# Antibody replacements against a RidA family protein

The target was a RidA family protein from Actinomycetes: MARITKVTNAPAPSGRYSHAIVANGLIFCAGQGSKDPDTWVEAGLDLDEDGTIVGYDIRVQARGCFRNLSSVLASAGAGLDDVVEVNVYLVDMNDFAAMNEVFAEVFPDVQPVRTTIGVAGLPGRNFIEIRAVAVAPKPGEEQR

The starting antibody Fv, numbered sequentially along each chain, was: VH: EVKLVESGGDLVKPGGSLKLSCAASGFTFSTYRMSWVRQTPDKRLEWVATINSKGDDTYYPDSVKGRFTISRDNAKNTLYLQIDSLKSEDTAIYFCARTDYFLDSVYWGQGTSVTVSS VL: DIVMTQSPATLSVTPGDRVSLSCRASQTIVFFVHWYQQKSHESPRLLIKFASESVSGIPSRFSGSGSGSDFTLSINSVEPEDVGVYYCQNDYNDQYTFGGGTKLEIK

A model of the two together, with the target as the first chain:
């Protein structure tokens, strides 16, 4: 078992957990929202002058989730094409079709198994969160 | 209004050194990652350095690694590029760029010219 | 290691034409590709991000498509001010390589 302790280009954990753990040839990734690791702002928000959310773009948030996930996988020597399982959490199931379009962009050839569920809420100003499991590279393989 | 103003470009001999500067204004400099991109005389664009908002992670292509050093001073709102062991292929216009991770806002400066010639 | 190949090198068009510019990556980069426009004597300007996302302040005639390794920038109806060089840029796995550019000219 190995904890991935240095991840570049993904948000630091907001609690006492790991970005990923490598065990038995698999990479278990923590859930990722759309937060920018530098500015700490979620992607795709429409805010008014007071900072109140008046809208959001779920496609932009979904791409942000996958960008953060890609950074975590890269730190473990893997890429999105190594993903075998995805869990998708949506605050509003009316976003399912739009999320599915982004998912198809990420996994056009070999698709991972997937579960998608509606949730009462997510941390921060996220309307989607994604977690994944990927196949770890064999010792000595190059990072993808 | 976001402004990025590069300076420090010059005519230099091979093997020399230069330090380029980029003065930033109109935004909270300390919250954005910054990059240097150069444009060679044949109009090709080449990324040469990126630094995160805190300044503790830096990234370079192999072509300049070990010779170029990106740094920032968040108190002075200034980005730097130290260029050592200059070669003729380093002749270019060097642009300072503000990019965020999701490219919600991208700004480039006007560039500063570096010429490496004997 | 990721090489971005753009075609054609030069595209001569008539105002009002619908045009497509091609960018191919040497490996899959998912949707981590961005398009820039550079007009004469100007710095590059971001047109499209993440293959297909619109950028604020960019005319709607510009759109992007593709995923994996093949990407397209489309201009629905070319205007005279669109003359310039168009670059794609990879943004996958801490590599930020640019394509060689496509020069757009008006006949």
């Amino acid at each position: 078992m190995a904890r991935i302790t240095k991840v570049t280009n993904a948000p630091a954990p907001s609690g006492r957990y790991s970005h990923a753990i490598v065990a038995n040839g698999l990479i278990f990734c923590a859930g990722q929202g759309s937060k920018d690791p530098d500015t700490w702002v979620e992607a795709g928000l429409d805010l008014d002058e007071d900072g109140t959310i008046v809208g959001y773009d779920i496609r932009v948030q979904a791409r942000g989730c996958f960008r953060n996930l890609s950074s975590v996988l890269a730190s473990a020597g893997a890429g999105l094409d190594d993903v075998v399982e995805v869990n998708v959490y949506l605050v509003d199931m009316n976003d399912f079709a739009a999320m599915n379009e982004v998912f198809a962009e990420v996994f056009p050839d070999v698709q991972p198994v997937r579960t998608t569920i509606g949730v009462a809420g997510l941390p921060g100003r996220n309307f989607i969160e994604i977690r994944a499991v990927a196949v770890a590279p064999k010792p000595g393989e190059e990072q993808r | 209004e976001v402004k990025l103003v590069e300076s420090g470009g010059d005519l230099v001999k091979p093997g020399g050194s230069l330090k380029l500067s980029c003065a930033a204004s109109g935004f909270t400099f300390s919250t954005y990652r910054m990059s240097w991109v150069r444009q060679t005389p044949d109009k090709r664009l080449e990324w040469v350095a990126t630094i995160n908002s805190k300044g503790d992670d830096t990234y370079y292509p192999d072509s300049v690694k070990g010779r170029f050093t990106i740094s920032r001073d968040n108190a002075k709102n200034t980005l730097y590029l130290q260029i050592d062991s200059l070669k003729s292929e380093d002749t270019a216009i060097y642009f300072c760029a503000r990019t965020d991770y999701f490219l919600d806002s991208v700004y480039w400066g006007q560039g500063t010219s570096v010429t490496v010639s004997s | 290691d990721i090489v971005m190949t753009q075609s054609p090198a030069t595209l001569s068009v008539t105002p009002g034409d619908r045009v497509s510019l091609s960018c191919r990556a040497s490996q899959t980069i998912v949707f981590f590709v961005h398009w820039y426009q550079q007009k004469s004597h100007e710095s590059p300007r971001l047109l499209i991000k993440f293959a297909s996302e619109s950028v604020s302040g960019i005319p709607s005639r510009f759109s992007g498509s593709g995923s994996g390794s093949d990407f397209t920038l489309s201009i629905n109806s070319v205007e005279p001010e669109d003359v310039g060089v168009y670059y794609c840029q990879n943004d996958y796995n801490d590599q930020y390589t640019f394509g060689g550019g496509t020069k757009l000219e008006i006949k």

All structures and binding outcomes here were predicted by computation, and none was measured.

## 1. Light-chain Asp94Asn

Light-chain Asp94Asn was predicted to strengthen binding and became the running best. The aspartate had hydrogen-bonded to target Asn9, while asparagine reached both Asn9 and Thr8. An amide can donate as well as accept hydrogen bonds, which probably suited this polar loop.

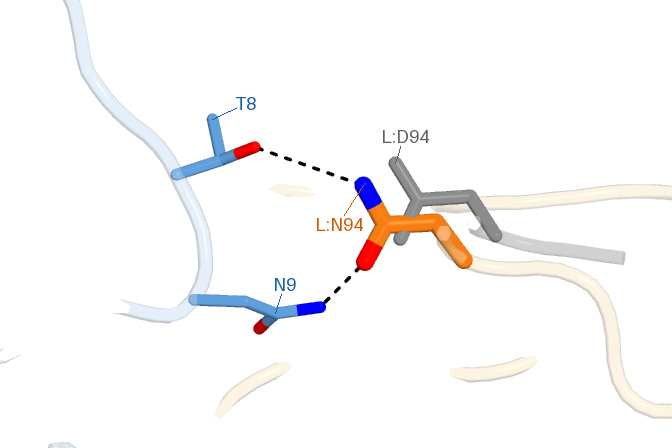
Light-chain Asp94Asn, with the old side chain in gray, the new one in orange, and target Thr8 and Asn9 in blue. Only one of the repeated predictions is pictured each time, with dashes for its possible hydrogen bonds; the text counts only contacts that most of the models share.

## 2. Heavy-chain Tyr59Thr + light-chain Phe31Gln

With heavy-chain Tyr59Thr + light-chain Phe31Gln, predicted affinity fell sharply. The shorter threonine lost tyrosine's hydrogen bond to target Thr8. Phenylalanine had rested against target Arg63 and Val106, a helical surface that polar glutamine only grazed. Either loss could have been responsible.

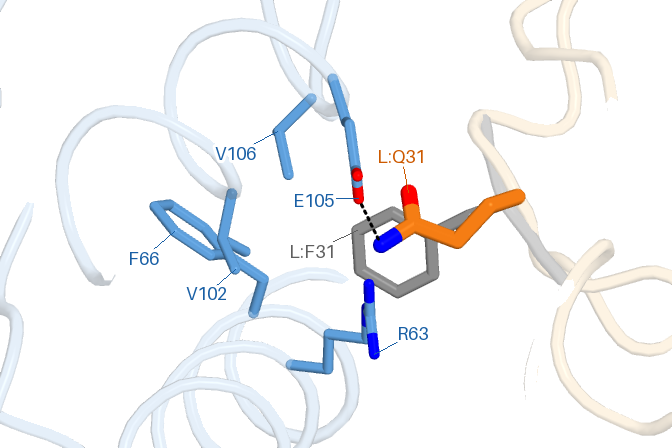
Light-chain Phe31Gln near target Arg63, Val102, Glu105 and Val106.

## 3. Heavy-chain Asp57Ile + Phe102Lys

Heavy-chain Asp57Ile + Phe102Lys was expected to be a far weaker binder. The aspartate had touched target Thr8, and the phenylalanine, in CDR-H3, had nestled among target Ser34, Lys35, Asp36, Ala43, Gly64 and Arg67. Burying a charge there may have been costly, but the mutant could not be placed reliably, so its contacts were unknown.

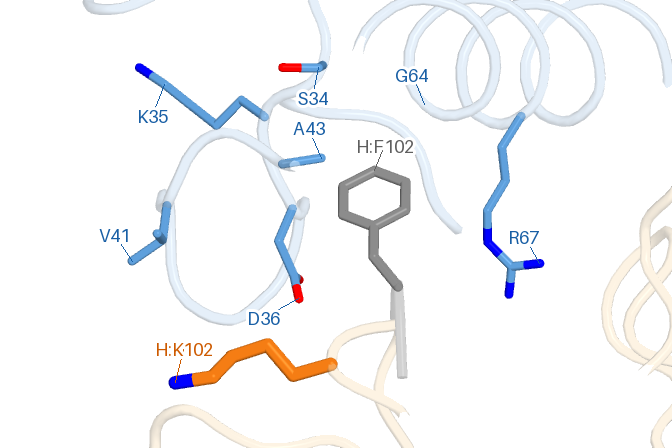
Heavy-chain Phe102Lys laid onto the earlier pose, among target residues including Lys35, Asp36 and Arg67.

## 4. Heavy-chain Asp100Ser

Predicted affinity rose with heavy-chain Asp100Ser, which was carried forward. The aspartate had sat close to target Asp36, whereas serine made no lasting contact. Relief of charge repulsion was the likely benefit, even though some heavy-chain contacts with target Asp38 and Thr39 disappeared.

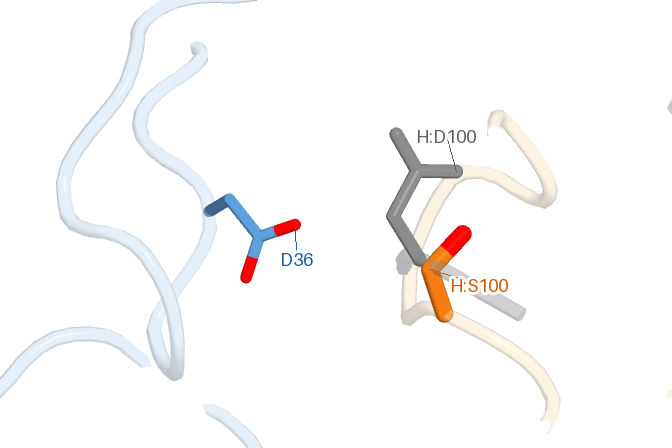
Heavy-chain Asp100Ser beside target Asp36.

## 5. Light-chain Phe32Tyr

Light-chain Phe32Tyr was predicted to weaken binding greatly. Both rings lay against target Arg67, and tyrosine added a hydrogen bond to its backbone, so the contacts did not explain the result. Stripping water from the new hydroxyl may have cost more than the bond returned.

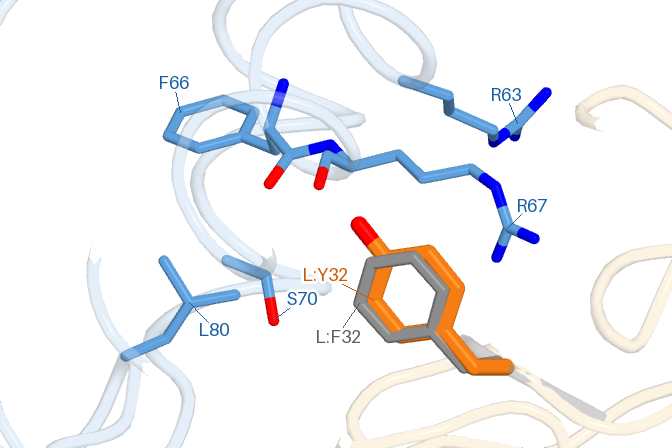
Light-chain Phe32Tyr near target Phe66, Arg67, Ser70 and Leu80.

## 6. Heavy-chain Asp57Tyr + Phe102Asp

Heavy-chain Asp57Tyr + Phe102Asp brought a steep fall in predicted affinity. Position 57 lost its salt bridge to target Lys6, and position 102 traded extensive aromatic packing for glancing contact with target Ala43 and Gly44. A small acid probably fitted poorly in a pocket bordered by target Asp36, though the replacements were not separated.

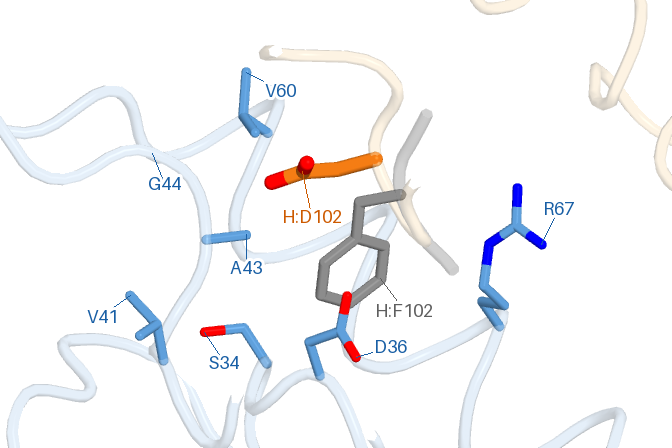
Heavy-chain Phe102Asp near target Asp36, Ala43, Gly44 and Arg67.

## 7. Heavy-chain Tyr32Phe + Asp56Ile

Heavy-chain Tyr32Phe + Asp56Ile was expected to be a stronger binder, and both replacements joined the running best. Neither ring at position 32 held a steady contact, and isoleucine gave up the aspartate's faint touch on target Lys6. Both changes made the interface rim less polar, but the contacts offered no clear reason for the gain.

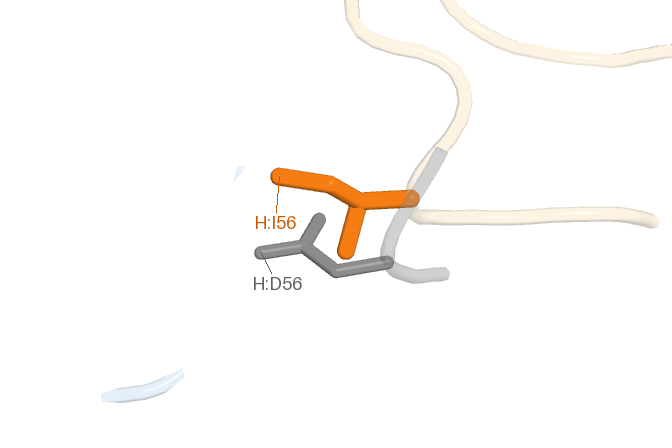
Heavy-chain Asp56Ile, with no target residue close enough to draw.

## 8. Heavy-chain Arg33Lys + Phe102Leu

Predicted affinity fell far below the running best with heavy-chain Arg33Lys + Phe102Leu. Lysine, like arginine, left a positive charge near target Arg67. Leucine still met target Asp36 and Ala43 but no longer Ser34, Lys35, Gly64 or Arg67, suggesting an underfilled pocket.

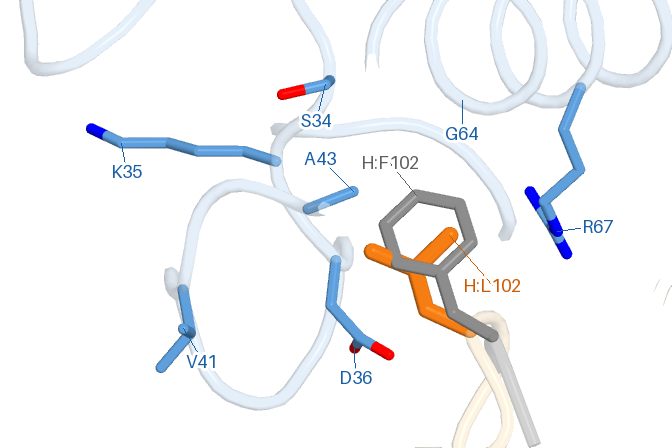
Heavy-chain Phe102Leu near target Ser34, Asp36, Ala43 and Arg67.

## 9. Heavy-chain Arg33Asp + light-chain Glu53Met

Heavy-chain Arg33Asp + light-chain Glu53Met was predicted to weaken binding severely. Position 33 exchanged one like-charged target neighbor, Arg67, for another, Asp38. Methionine stayed against target Val60 and Arg63 but could not keep glutamate's salt bridge to Arg63. Either electrostatic change might have mattered.

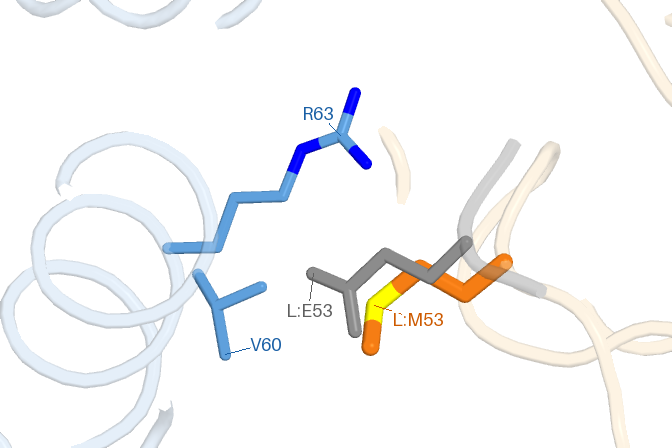
Light-chain Glu53Met beside target Val60 and Arg63.

## 10. Heavy-chain Arg33Lys

Heavy-chain Arg33Lys alone left predicted affinity essentially unchanged and was not kept. Both side chains placed a positive charge near target Arg67. This pointed to leucine as the problem in mutant 8.

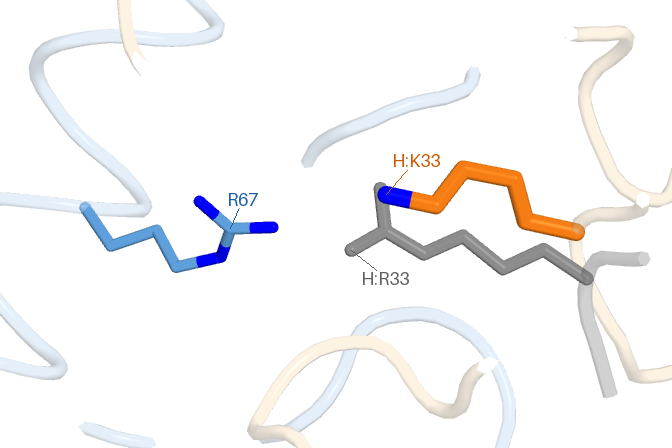
Heavy-chain Arg33Lys beside target Arg67.

## 11. Heavy-chain Phe102Leu

Heavy-chain Phe102Leu alone was expected to be a much weaker binder. Leucine leaned on target Asp36 and Arg67 and bonded to Asp36 through its backbone, but lost the rest of the pocket. Hydrophobicity was apparently not enough without the broad, flat ring.

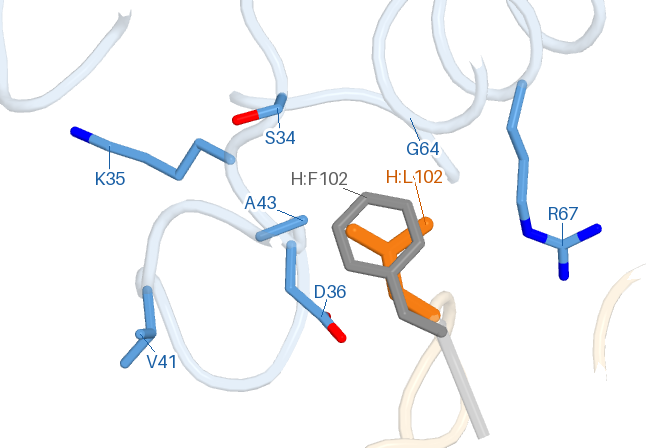
Heavy-chain Phe102Leu near target Lys35, Asp36, Gly64 and Arg67.

## 12. Heavy-chain Leu103Ser

With heavy-chain Leu103Ser, predicted affinity fell steeply. Leucine had made no stable target contact, and serine only brushed target Asp36 and Thr39. However, heavy-chain Ser53 lost its hydrogen bond to target Asp38, and heavy-chain Tyr101 its bond to the target Asn9 backbone. The leucine may have supported the shape of CDR-H3 from behind.

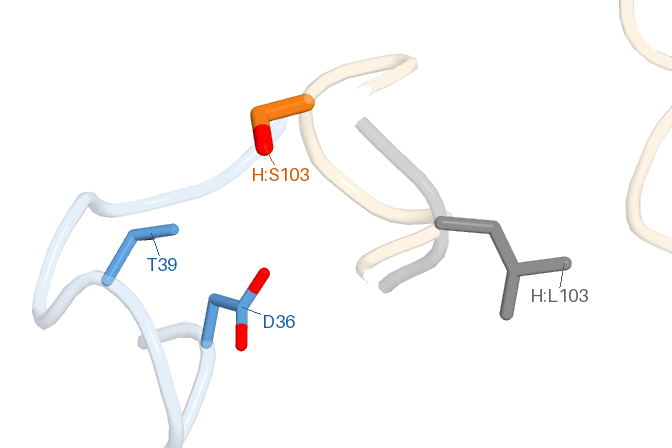
Heavy-chain Leu103Ser near target Asp36 and Thr39, with the old binder laid onto the new pose.

## 13. Heavy-chain Thr31Ser

Heavy-chain Thr31Ser was predicted to leave binding much as it was, and the running best stood. Threonine had skimmed target Asp38 and Thr39, and serine skimmed only Asp38. The lost methyl group seemed unimportant at this edge.

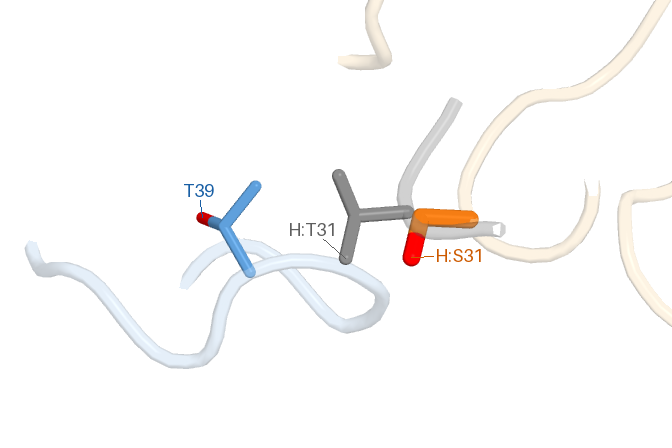
Heavy-chain Thr31Ser beside target Thr39.

## 14. Heavy-chain Ser53Gly + Tyr101Glu

Heavy-chain Ser53Gly + Tyr101Glu was expected to be a weaker binder. Glycine lost serine's hydrogen bond to target Asp38. Glutamate gave up tyrosine's hydrogen bonds to target Asn9, Asn68 and Ser71, and formed a salt bridge with Arg67. It also sat near target Asp38, where repulsion may have offset that bridge.

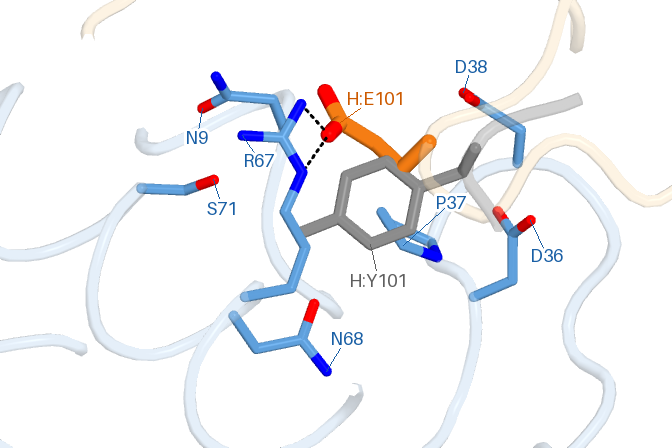
Heavy-chain Tyr101Glu near target Asn9, Asp38, Arg67, Asn68 and Ser71.

## 15. Heavy-chain Tyr101Thr + light-chain Asn93Asp

Predicted affinity held about level with heavy-chain Tyr101Thr + light-chain Asn93Asp, and neither was kept. Threonine lost tyrosine's hydrogen bonds but stayed against target Pro37 and Arg67 and bonded to Asp38. Light-chain position 93 let go of target Arg144. New contacts, including a salt bridge from heavy-chain Arg33 to target Asp38, may have compensated.

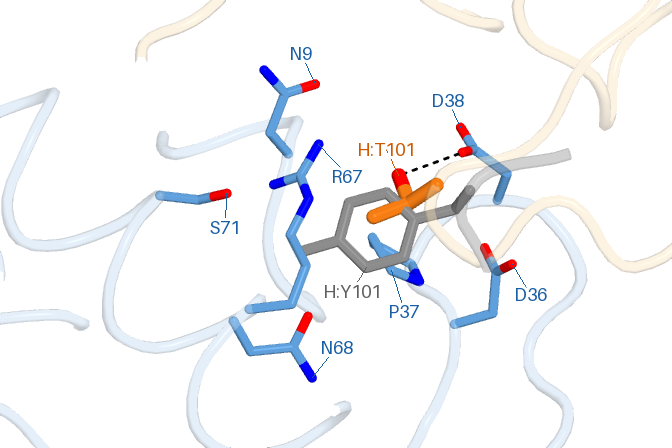
Heavy-chain Tyr101Thr near target Pro37, Asp38 and Arg67.

## 16. Heavy-chain Ser53Asn + light-chain Asp91Glu

Heavy-chain Ser53Asn + light-chain Asp91Glu was predicted to weaken binding. The hydrogen bond from position 53 moved from the side chain of target Asp38 to its backbone, while glutamate preserved the salt bridge to target Arg67. The larger side chains may have fitted less comfortably, but the contacts showed no obvious defect.

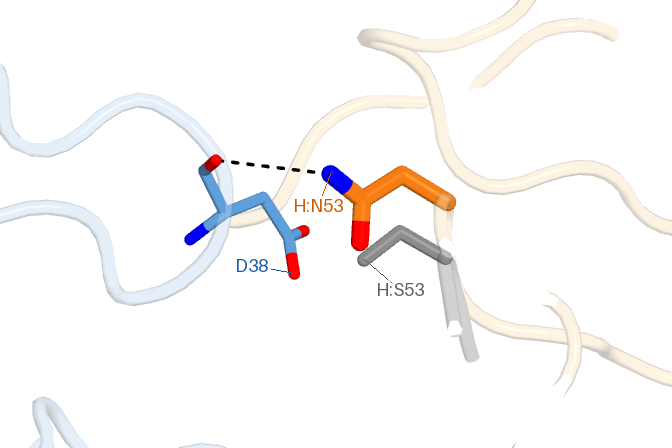
Heavy-chain Ser53Asn beside target Asp38.

## The final design and what the predictions favored

The overall best was mutant 7, carrying light-chain Asp94Asn and heavy-chain Tyr32Phe + Asp56Ile + Asp100Ser. It had a confidently modeled interface and was expected to be a far stronger binder than the start.

Its sequence was: VH: EVKLVESGGDLVKPGGSLKLSCAASGFTFSTFRMSWVRQTPDKRLEWVATINSKGIDTYYPDSVKGRFTISRDNAKNTLYLQIDSLKSEDTAIYFCARTSYFLDSVYWGQGTSVTVSS VL: DIVMTQSPATLSVTPGDRVSLSCRASQTIVFFVHWYQQKSHESPRLLIKFASESVSGIPSRFSGSGSGSDFTLSINSVEPEDVGVYYCQNDYNNQYTFGGGTKLEIK

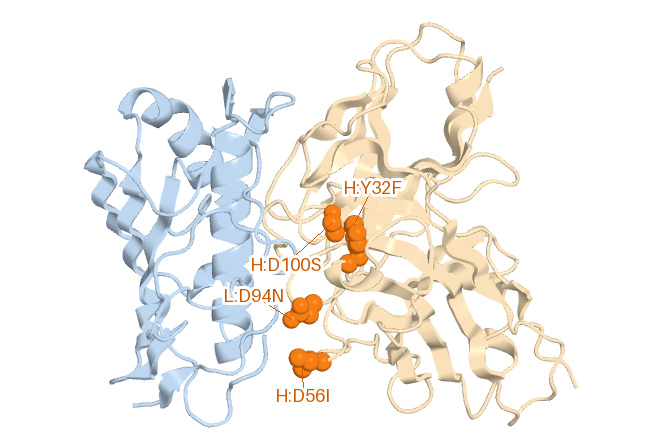
The final complex, with the target in pale blue, the binder in pale orange, and side chains that differ from the start as orange spheres.

The predictions favored an aromatic cluster around target Arg67, formed by heavy-chain Tyr101 and Phe102 and light-chain Phe32 and Phe50. Phenylalanine was preferred to leucine at heavy-chain 102 and to tyrosine at light-chain 32. Heavy-chain 101 seemed more forgiving, accepting threonine in a paired mutant, while heavy-chain 103 favored leucine over serine despite having no steady contact.

Around this core, the favored design kept acidic light-chain Asp91 and Glu53 opposite target Arg67 and Arg63, light-chain Phe31 against target Val106, and small, polar heavy-chain Ser53 at target Asp38, although these were only tested in pairs. Neutral polar residues were preferred to aspartate at light-chain 94 and heavy-chain 100. Above all, the predictions argued against placing acids beside target Asp36 and Asp38, and against putting a smaller or charged side chain in the pocket filled by heavy-chain Phe102.